# Side-chain swaps in a nanobody against a restriction-modification specificity protein

The target was a type I restriction-modification DNA specificity domain-containing protein from Opitutae, possibly just one domain of it. The site was a largely hydrophobic surface of helices, loops and strands.

Target sequence: MAGRYKAYPEYKDSEVGWLGAIPSLWRVTALKRLCCLRTGLTPPTSNQSHYSDEETDFPWFRPEDLTEELKDSRASKYLTEAGWSMMRPVPSDSVLICCIGTIGKAGYVSCEAVTNQQITAATFRENSRYYFYVVLAARSELNESATGNVLKILNSERLGGVYFPIPPLPEQKQIARFLDHETGKIDVRDWEPAEKGEE

Starting nanobody (VHH, 118 residues): QVQLQESGGGLVQAGGSLRLSCAASAAPGPFYIMGWYRQAPGKERAAAAAALGGVEIFAADSVKGRFTISRDNAKNTVYLQMNSLKPEDTAVYYCAAFNFFSGKNDYWGQGTQVTVSS

Here is the predicted structure of the unmutated complex.
């Protein structure tokens, strides 16, 4: 099992357009049923006592901080304790999703964090690393769910209404481990072409 | 059935640039990782770069900063922009799509030759 999954024996129509066929034992549900969603805010900029010029334990994320890579996102701005006290932090292992402007741009955090109002944080009850990868795969669907002509907005109700695939928890862990390790350390003997013998 | 077709290979001087394209005959689905592999003469095939949902999730250390993968979902096409090319980048470049659920390379292109002259 390390490094490779066996193909599933059966697939079913998920009846969810962007998902298509999924393994027959998987379920689908609306994102709001899988996580807590929390949209951030910007402390009043007229009060500089909220903001720190130096790194603190109070990271404040904006869309430009979201890393579109496997590594964790890092904040470029920080709050003071006073600024932080106005906020509702999300825990470590949350997925940050841009919902105003660059819709669906996402990052993963391994620290307690807060965000500006463009970001909605999703804190999953099950494997958050698996769901981070699902969010990356969902970017086009998130964009199609957004509204607005000039400035696109994906509000929390629309975001929470997007249907996501739910494997059993052990499979979530195996998928996340595979994607974390195999995309960065591809052993060609484990990733044979569909046409055997060409290597 | 998805078929992958590479294009954009050729001969280029060291320091030059090339852009490879990989067109898919149909969308492989949101759960496919699209990637570029290369095989230099006398060497094993190795991953160069990969993307999930249009987001670069992997680039080999030997190409980081020089190669950029991107995806045009409307055209079912993934691109590899190769800058500052070196003779050691000479290889056959393969496009592949990996099923997110199985981790296998489900689809491969036939490859396109890139030759970088010194």
């Amino acid at each position: 099992m390390a490094g490779r999954y066996k193909a599933y024996p059966e697939y079913k129509d998920s009846e969810v357009g962007w998902l298509g066929a999924i393994p027959s034992l998987w379920r689908v549900t609306a994102l709001k049923r899988l996580c807590c969603l929390r949209t951030g805010l910007t402390p009043p900029t007229s009060n500089q006592s909220h903001y720190s010029d130096e790194e603190t334990d109070f990271p404040w994320f904006r869309p430009e901080d979201l890393t579109e890579e496997l590594k964790d996102s890092r904040a470029s701005k920080y709050l003071t304790e006073a600024g932080w006290s106005m906020m509702r932090p999300v825990p470590s292992d949350s997925v940050l999703i841009c919902c105003i402007g660059t819709i669906g741009k996402a990052g993963y955090v391994s620290c307690e964090a807060v965000t500006n109002q463009q970001i909605t944080a999703a804190t999953f009850r099950e494997n958050s690393r698996y769901y981070f990868y699902v969010v990356l795969a969902a970017r086009s669907e998130l964009n199609e769910s957004a509204t607005g002509n000039v400035l696109k907005i994906l509000n929390s109700e629309r975001l929470g209404g997007v249907y996501f695939p739910i494997p059993p928890l052990p499979e979530q862990k195996q998928i996340a481990r595979f994607l974390d390790h195999e995309t960065g350390k591809i052993d060609v003997r484990d990733w044979e072409p569909a046409e055997k013998g060409e290597e | 059935q998805v078929q992958l077709q590479e294009s954009g290979g050729g001969l280029v001087q060291a320091g030059g640039s090339l852009r490879l394209s990989c067109a898919a005959s149909a969308a492989p689905g949101p759960f496919y990782i699209m990637g570029w592999y290369r095989q230099a003469p006398g060497k094993e095939r190795a991953a160069a770069a990969a993307a999930l949902g249009g987001v670069e999730i992997f680039a080999a250390d030997s190409v980081k900063g020089r190669f950029t993968i991107s995806r045009d979902n409307a055209k079912n096409t993934v691109y590899l922009q190769m800058n500052s090319l070196k003779p050691e980048d000479t290889a056959v470049y393969y496009c592949a799509a990996f099923n997110f659920f199985s981790g296998k390379n489900d689809y491969w292109g036939q490859g396109t030759q890139v030759t970088v002259s010194s």

Every structure and outcome here came from a model's prediction of the interface, and none was measured at the bench. Numbering runs sequentially along each chain, without an antibody scheme.

At the start, the nanobody's CDR1 lay against the target's Trp18, Leu19 and Pro165. CDR2 covered target residues including Glu68, Leu70, Tyr133 and Thr183, while CDR3 reached Trp26, Tyr133, Ile175 and Leu179. A script chose the swaps, all in the nanobody, and each trial was compared with the running best.

## Trial 1: Ile33→Thr + Phe100→Leu + Ser102→Thr

The modelled interface deteriorated sharply, and the variant could not be placed reliably. Phe100 in CDR3 had packed against the target's Tyr133, Ile175 and Leu179, whereas Ile33 and Ser102 had only grazed the surface. Leucine is hydrophobic too, but may have been too small for that patch. The starting design was kept.

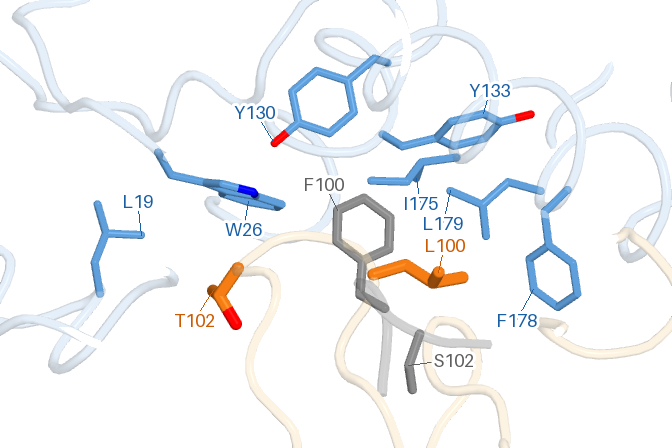
Phe100→Leu and Ser102→Thr with target Tyr133, Ile175 and Leu179; old side chains are gray, new ones orange and target residues blue. Each close-up shows one of several predicted models, with close polar atoms joined by dashes; some don't hold up in repeat predictions, and the text doesn't count them.

## Trial 2: Leu52→Phe + Glu56→Tyr + Phe98→Trp

These swaps came out far behind in the prediction. In CDR2, Leu52 had rested on target Tyr133, and Glu56 had sat near the like-charged target Glu69; Phe98 in CDR3 had no consistent partner. Removing the repulsion might have helped, but all the new side chains were larger, and crowding could explain why no convincing pose emerged.

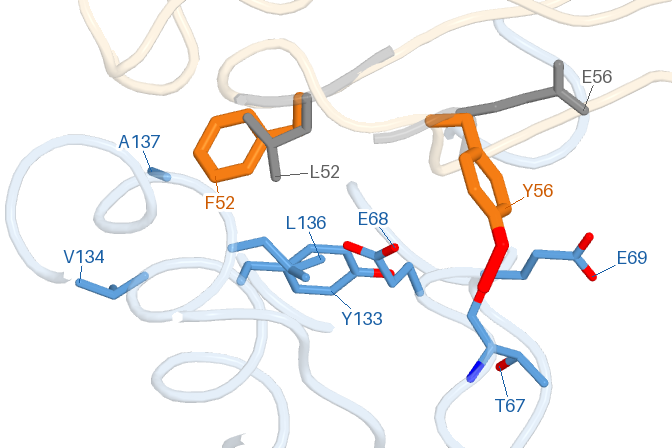
Glu56→Tyr and Leu52→Phe with target Glu68, Glu69 and Tyr133.

## Trial 3: Val55→Pro + Ile57→Phe

Predicted affinity decreased steeply, leaving the binding position uncertain. These CDR2 residues had both packed on the target, Val55 against Glu68 and Leu136, and Ile57 against Leu70 and Thr183. Proline restricts the backbone and phenylalanine needs more room, so either could have spoiled the fit.

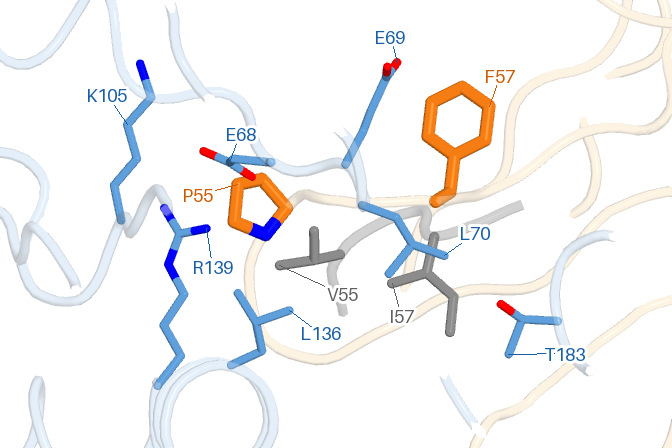
Val55→Pro and Ile57→Phe, laid onto the earlier pose, with target Glu68, Leu70, Leu136 and Thr183.

## Trial 4: Phe101→Tyr + Lys104→Arg + Asn105→His

The modelled interface improved, and this CDR3 variant became the running best. Phe101 had packed on target Trp26; in a shifted pose, Tyr101 kept that contact and added Pro23. Arg104 and His105 brushed the target's Arg4 and Ala2, respectively, where their predecessors had held no stable contact. Wider packing by the ring was a plausible contributor, though no swap was tested alone.

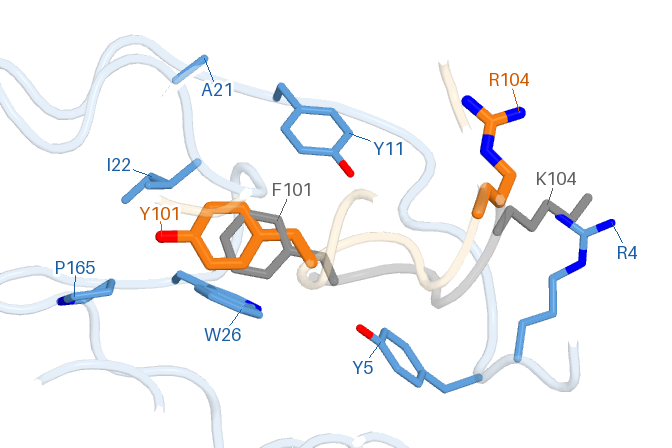
Phe101→Tyr and Lys104→Arg with target Arg4, Tyr5, Ile22 and Trp26.

## Trial 5: Ser102→Gln + His105→Tyr

This pair was predicted to be deleterious and was not kept. Both positions had made only glancing contacts. Now Gln102 packed on the target's Ala7 and Tyr8 and hydrogen-bonded to its Tyr11, while Tyr105 met target Ile186.

The pose moved as well. Framework residues Tyr37 and Arg45 picked up target Ile186 and Trp191, but the nanobody's Pro30 lost Trp18 and its Ile57 lost Leu70. Those CDR1 and CDR2 contacts may have been worth more than the new ones.

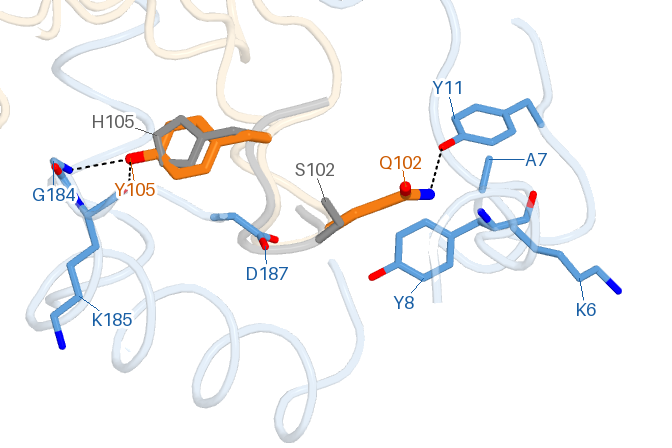
Ser102→Gln and His105→Tyr with target Ala7, Tyr8 and Tyr11, the old binder laid onto the new pose.

## Trial 6: Phe31→Tyr + Arg104→Glu

Here the swaps were expected to reduce affinity greatly, and the model settled on no clear arrangement. Phe31 in CDR1 had sat among the target's Trp18, Leu19, Ala137 and Pro165, nonpolar surroundings where a hydroxyl might go unsatisfied. The charge reversal was harder to judge: Arg104 had only skimmed target Arg4, which should if anything welcome glutamate.

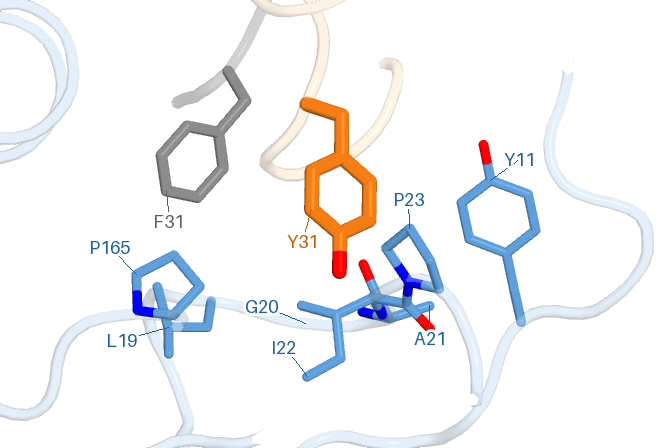
Phe31→Tyr, laid onto the earlier pose, with target Leu19, Ile22 and Pro165.

## Trial 7: Asn99→Arg + Tyr101→Glu + Gly103→Glu

The variant fell well behind in the prediction, with no dependable pose. Tyr101 had covered the target's Pro23 and Trp26, ring surfaces poorly suited to a carboxylate. Asn99 and Gly103 had both lightly touched target Tyr5, and Gly103 also Phe178 and other residues. Long, charged replacements may have been hard to accommodate there.

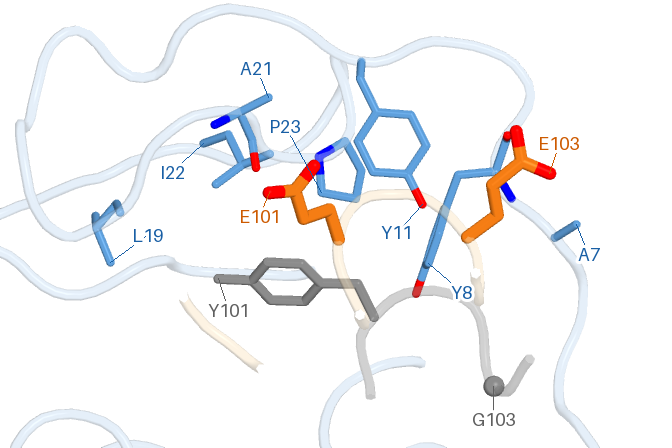
Tyr101→Glu and Gly103→Glu, laid onto the earlier pose, with target Tyr8, Tyr11 and Pro23.

## Trial 8: Phe58→Leu + Phe100→Ser + Tyr101→Met

Predicted affinity dropped heavily, and the complex was left ill-defined. Each swap removed an aromatic ring from the interface: Phe58 in CDR2 from target Thr183 and Gly184, Phe100 from Ile175 and Leu179, and Tyr101 from Pro23 and Trp26. Serine could in principle retain Phe100's backbone hydrogen bond to target Tyr5, but could hardly replace its packing.

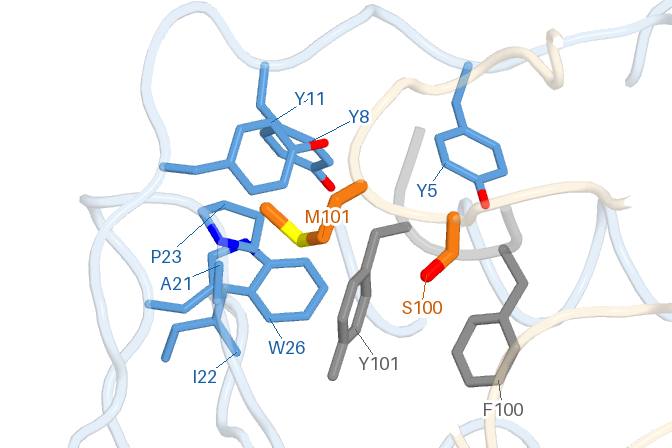
Tyr101→Met and Phe100→Ser, laid onto the earlier pose, with target Tyr5, Pro23 and Trp26.

## Trial 9: Phe58→Asn + Phe98→Lys + Phe100→Leu

This combination was predicted to be strongly deleterious, and it yielded no trustworthy placement. In the running best, Phe98 packed on target Phe178, on the same helical stretch that Phe100 contacted. Lysine brought charge to that nonpolar face, while leucine and asparagine offered less surface than the rings at 100 and 58. Lost hydrophobic coverage was a likely cause.

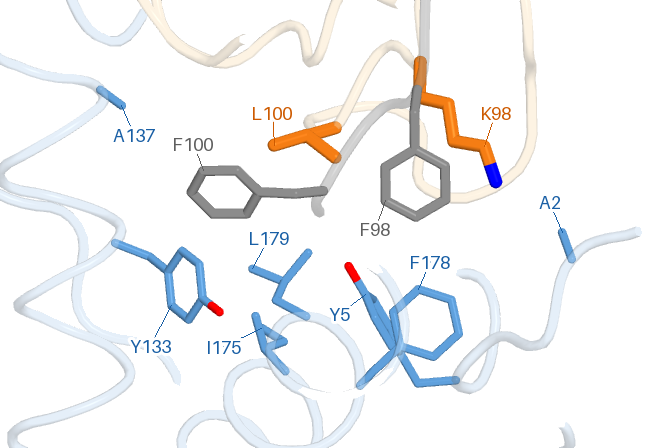
Phe100→Leu and Phe98→Lys, laid onto the earlier pose, with target Ile175, Phe178 and Leu179.

## Trial 10: Phe100→Arg + Gly103→Ile

The modelled interface deteriorated severely, to the point that the pose was unresolved. Arginine put a charge where Phe100 had met the target's Ile175 and Leu179. Isoleucine added a branched side chain where Gly103 had skirted target Tyr5 and Phe178. Burying charge seemed the likelier problem, though the two effects could not be separated.

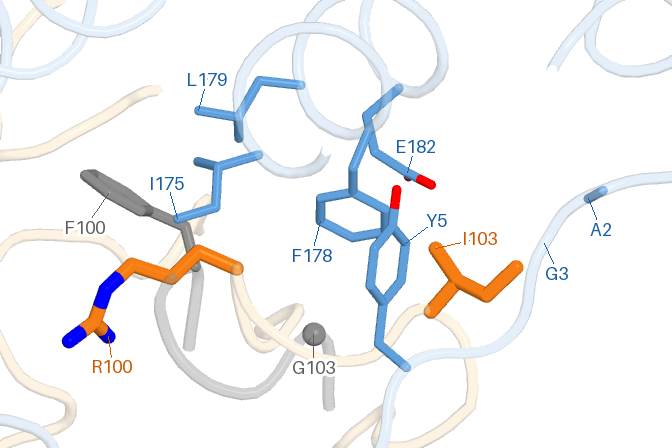
Phe100→Arg and Gly103→Ile with target Tyr5, Ile175, Phe178 and Leu179.

## Trial 11: Pro30→Glu + Ile33→Gln + Phe58→Tyr

A large decrease in predicted affinity followed, and the model could not position the nanobody with confidence. In CDR1, Pro30 had packed on target Trp18 and Ile33 had grazed Leu179, so both swaps put polar groups by hydrophobic partners. Losing proline may also have loosened the loop. Tyr58 retained the ring that had lain over target Thr183 and Gly184.

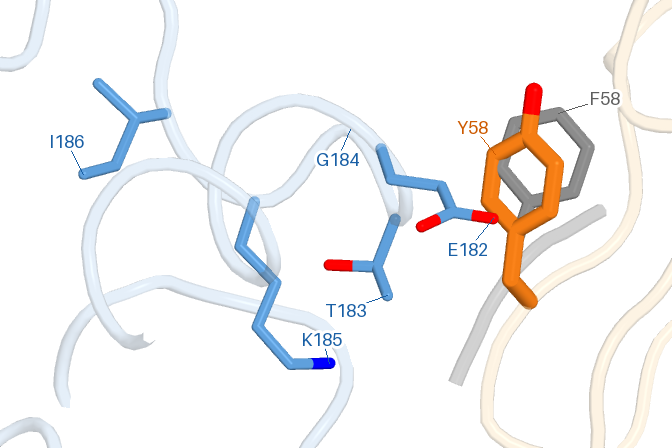
Phe58→Tyr with target Thr183, Gly184 and Ile186.

## Trial 12: Phe31→Leu + Phe58→Tyr

This pair was expected to enhance affinity, and it became the running best. Leu31 gave up Phe31's packing, including that on target Trp18 and Leu19, and only brushed Val134, Ala137 and Pro165. Tyr58 lay on target Thr183 and Gly184, just as Phe58 had.

The gains appeared elsewhere as the pose shifted. The nanobody's Pro30 reached target Leu19, its Phe98 packed on Trp191, and its Tyr101 hydrogen-bonded to the Leu19 backbone. A smaller residue at 31 may have allowed this reseating, though Tyr58 could have contributed. Its tolerance here also pointed toward the CDR1 swaps as the trouble in trial 11.

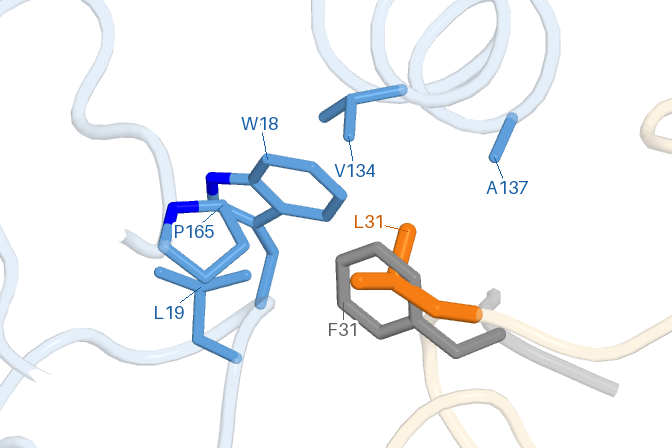
Phe31→Leu with target Trp18, Leu19, Val134, Ala137 and Pro165.

## Trial 13: Gly103→Val + Asp106→Pro

The variant came out behind in the prediction. Val103 packed on target Phe178 and Pro106 on Trp191, but Asp106's packing and hydrogen bond with target Tyr8 were gone. The nanobody moved, forming some other contacts while losing those that Pro30, Phe98 and Tyr101 had gained in trial 12. Both swaps restrict the backbone, which may have pulled CDR3 out of its earlier fit.

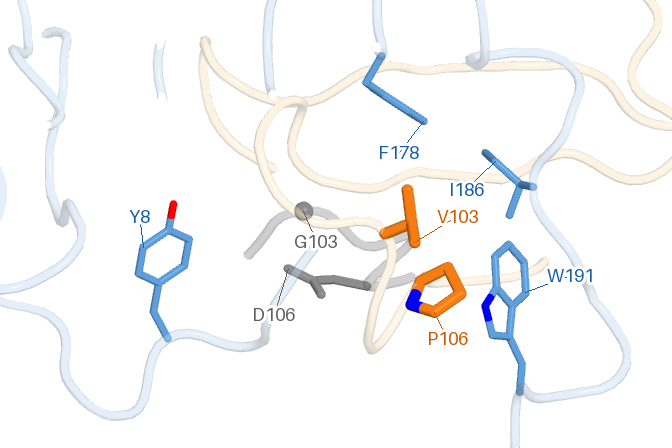
Gly103→Val and Asp106→Pro with target Tyr8, Phe178 and Trp191.

## Trial 14: Tyr101→Ala + Gly103→Val

Predicted affinity decreased. Tyr101 had spanned the target's Tyr11, Ile22, Pro23 and Trp26 and bonded to the Leu19 backbone. Ala101 retained only Pro23 and Trp26, adding a backbone hydrogen bond to target Tyr8, while Val103 found Ile175. These apparently did not make up for the missing ring and the altered pose, in which Pro30 left target Leu19, Phe98 left Trp191, and Arg104 lost its hydrogen bond to the Lys6 backbone.

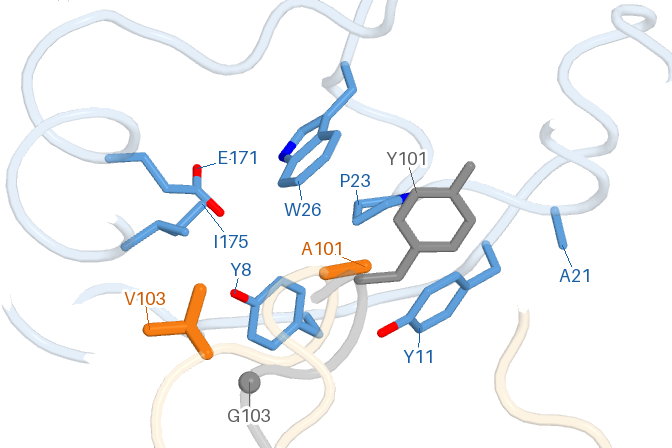
Tyr101→Ala and Gly103→Val with target Tyr8, Pro23, Trp26 and Ile175.

## Trial 15: Tyr101→Ala + Ser102→Asn

The modelled interface deteriorated markedly. Ala101 now packed only on target Trp26. Asn102 kept serine's contact with target Tyr8 and added a hydrogen bond to Tyr11, but the nanobody shifted, breaking Pro30's contact with Leu19 and the hydrogen bonds from Arg104 to Lys6 and Asp106 to Tyr8. As in trial 5, a new bond to Tyr11 did not appear to offset losses elsewhere.

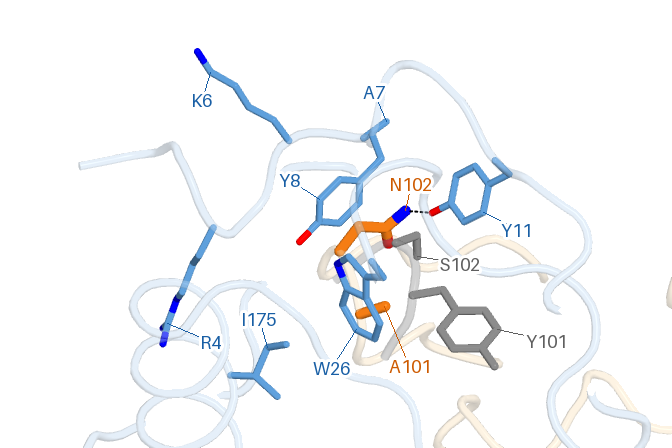
Tyr101→Ala and Ser102→Asn with target Tyr8, Tyr11 and Trp26.

## Trial 16: Leu31→Ile + Ile33→Val + Tyr101→Ser

Together these swaps were predicted to be highly deleterious. The CDR1 contacts changed little, with Ile31 still grazing target Ala137 and Pro165, and Val33 grazing Leu179. Ser101, however, packed only on target Pro23, and in the new pose Arg104 and Asp106 lost their hydrogen bonds to target Lys6 and Tyr8. Removing the tyrosine was the most plausible cause.

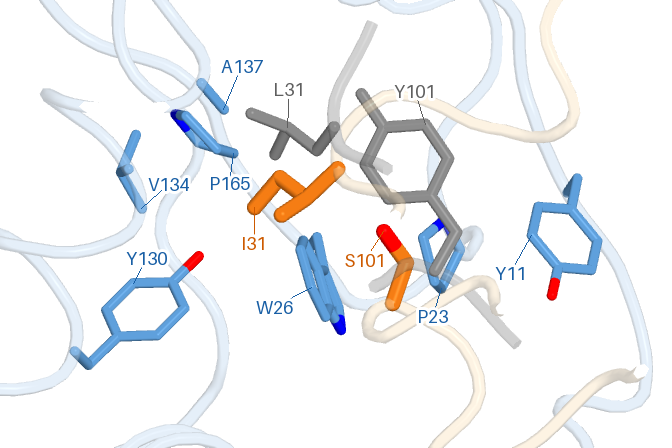
Tyr101→Ser and Leu31→Ile with target Pro23, Trp26, Ala137 and Pro165.

## The resulting design

The overall best came from trial 12 and carried Phe31→Leu + Phe58→Tyr + Phe101→Tyr + Lys104→Arg + Asn105→His. It came out far ahead of the start in the prediction, although its modelled interface was only moderately confident.

Final sequence: QVQLQESGGGLVQAGGSLRLSCAASAAPGPLYIMGWYRQAPGKERAAAAAALGGVEIYAADSVKGRFTISRDNAKNTVYLQMNSLKPEDTAVYYCAAFNFYSGRHDYWGQGTQVTVSS

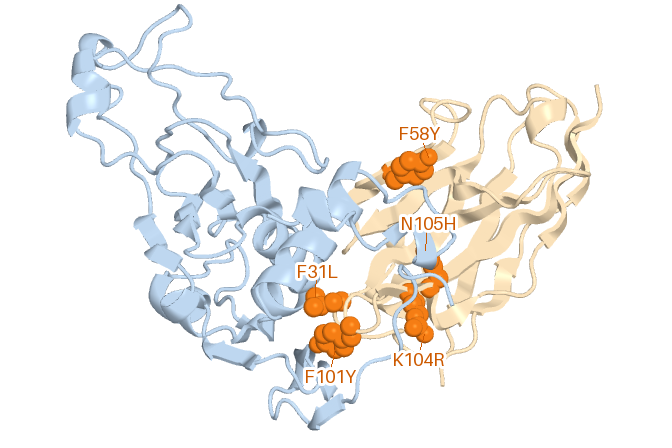
The whole final complex, with the target pale blue, the binder pale orange and side chains that differ from the start as orange spheres.

## What this target wants from a binder

The predictions favored an aromatic CDR3, with Phe98 on target Phe178 and Trp191, Phe100 on Ile175 and Leu179, and Tyr101 across Tyr11, Ile22, Pro23 and Trp26, hydrogen-bonded to the Leu19 backbone. Further along the loop, Arg104 and Asp106 supplied hydrogen bonds to target Lys6 and Tyr8, and His105 joined framework Tyr37 on target Ile186.

In CDR1, the preferred design had Pro30 on target Trp18 and Leu19, beside a lightly engaged Leu31. In CDR2 it kept aliphatic Leu52, Val55 and Ile57 against target Tyr133, Glu68 and Leu70, respectively, with a ring at 58 over Thr183 and Gly184.

The predictions disfavored shrinking the nanobody's rings at 100 and 101, putting charge against hydrophobic patches, adding bulk at 52 and 57, and enlarging Ser102 or Gly103. All swaps were made in combination, so these preferences remain inferences. New local contacts often accompanied a poorer prediction when established ones were lost, so a swap is best judged across the whole modelled interface.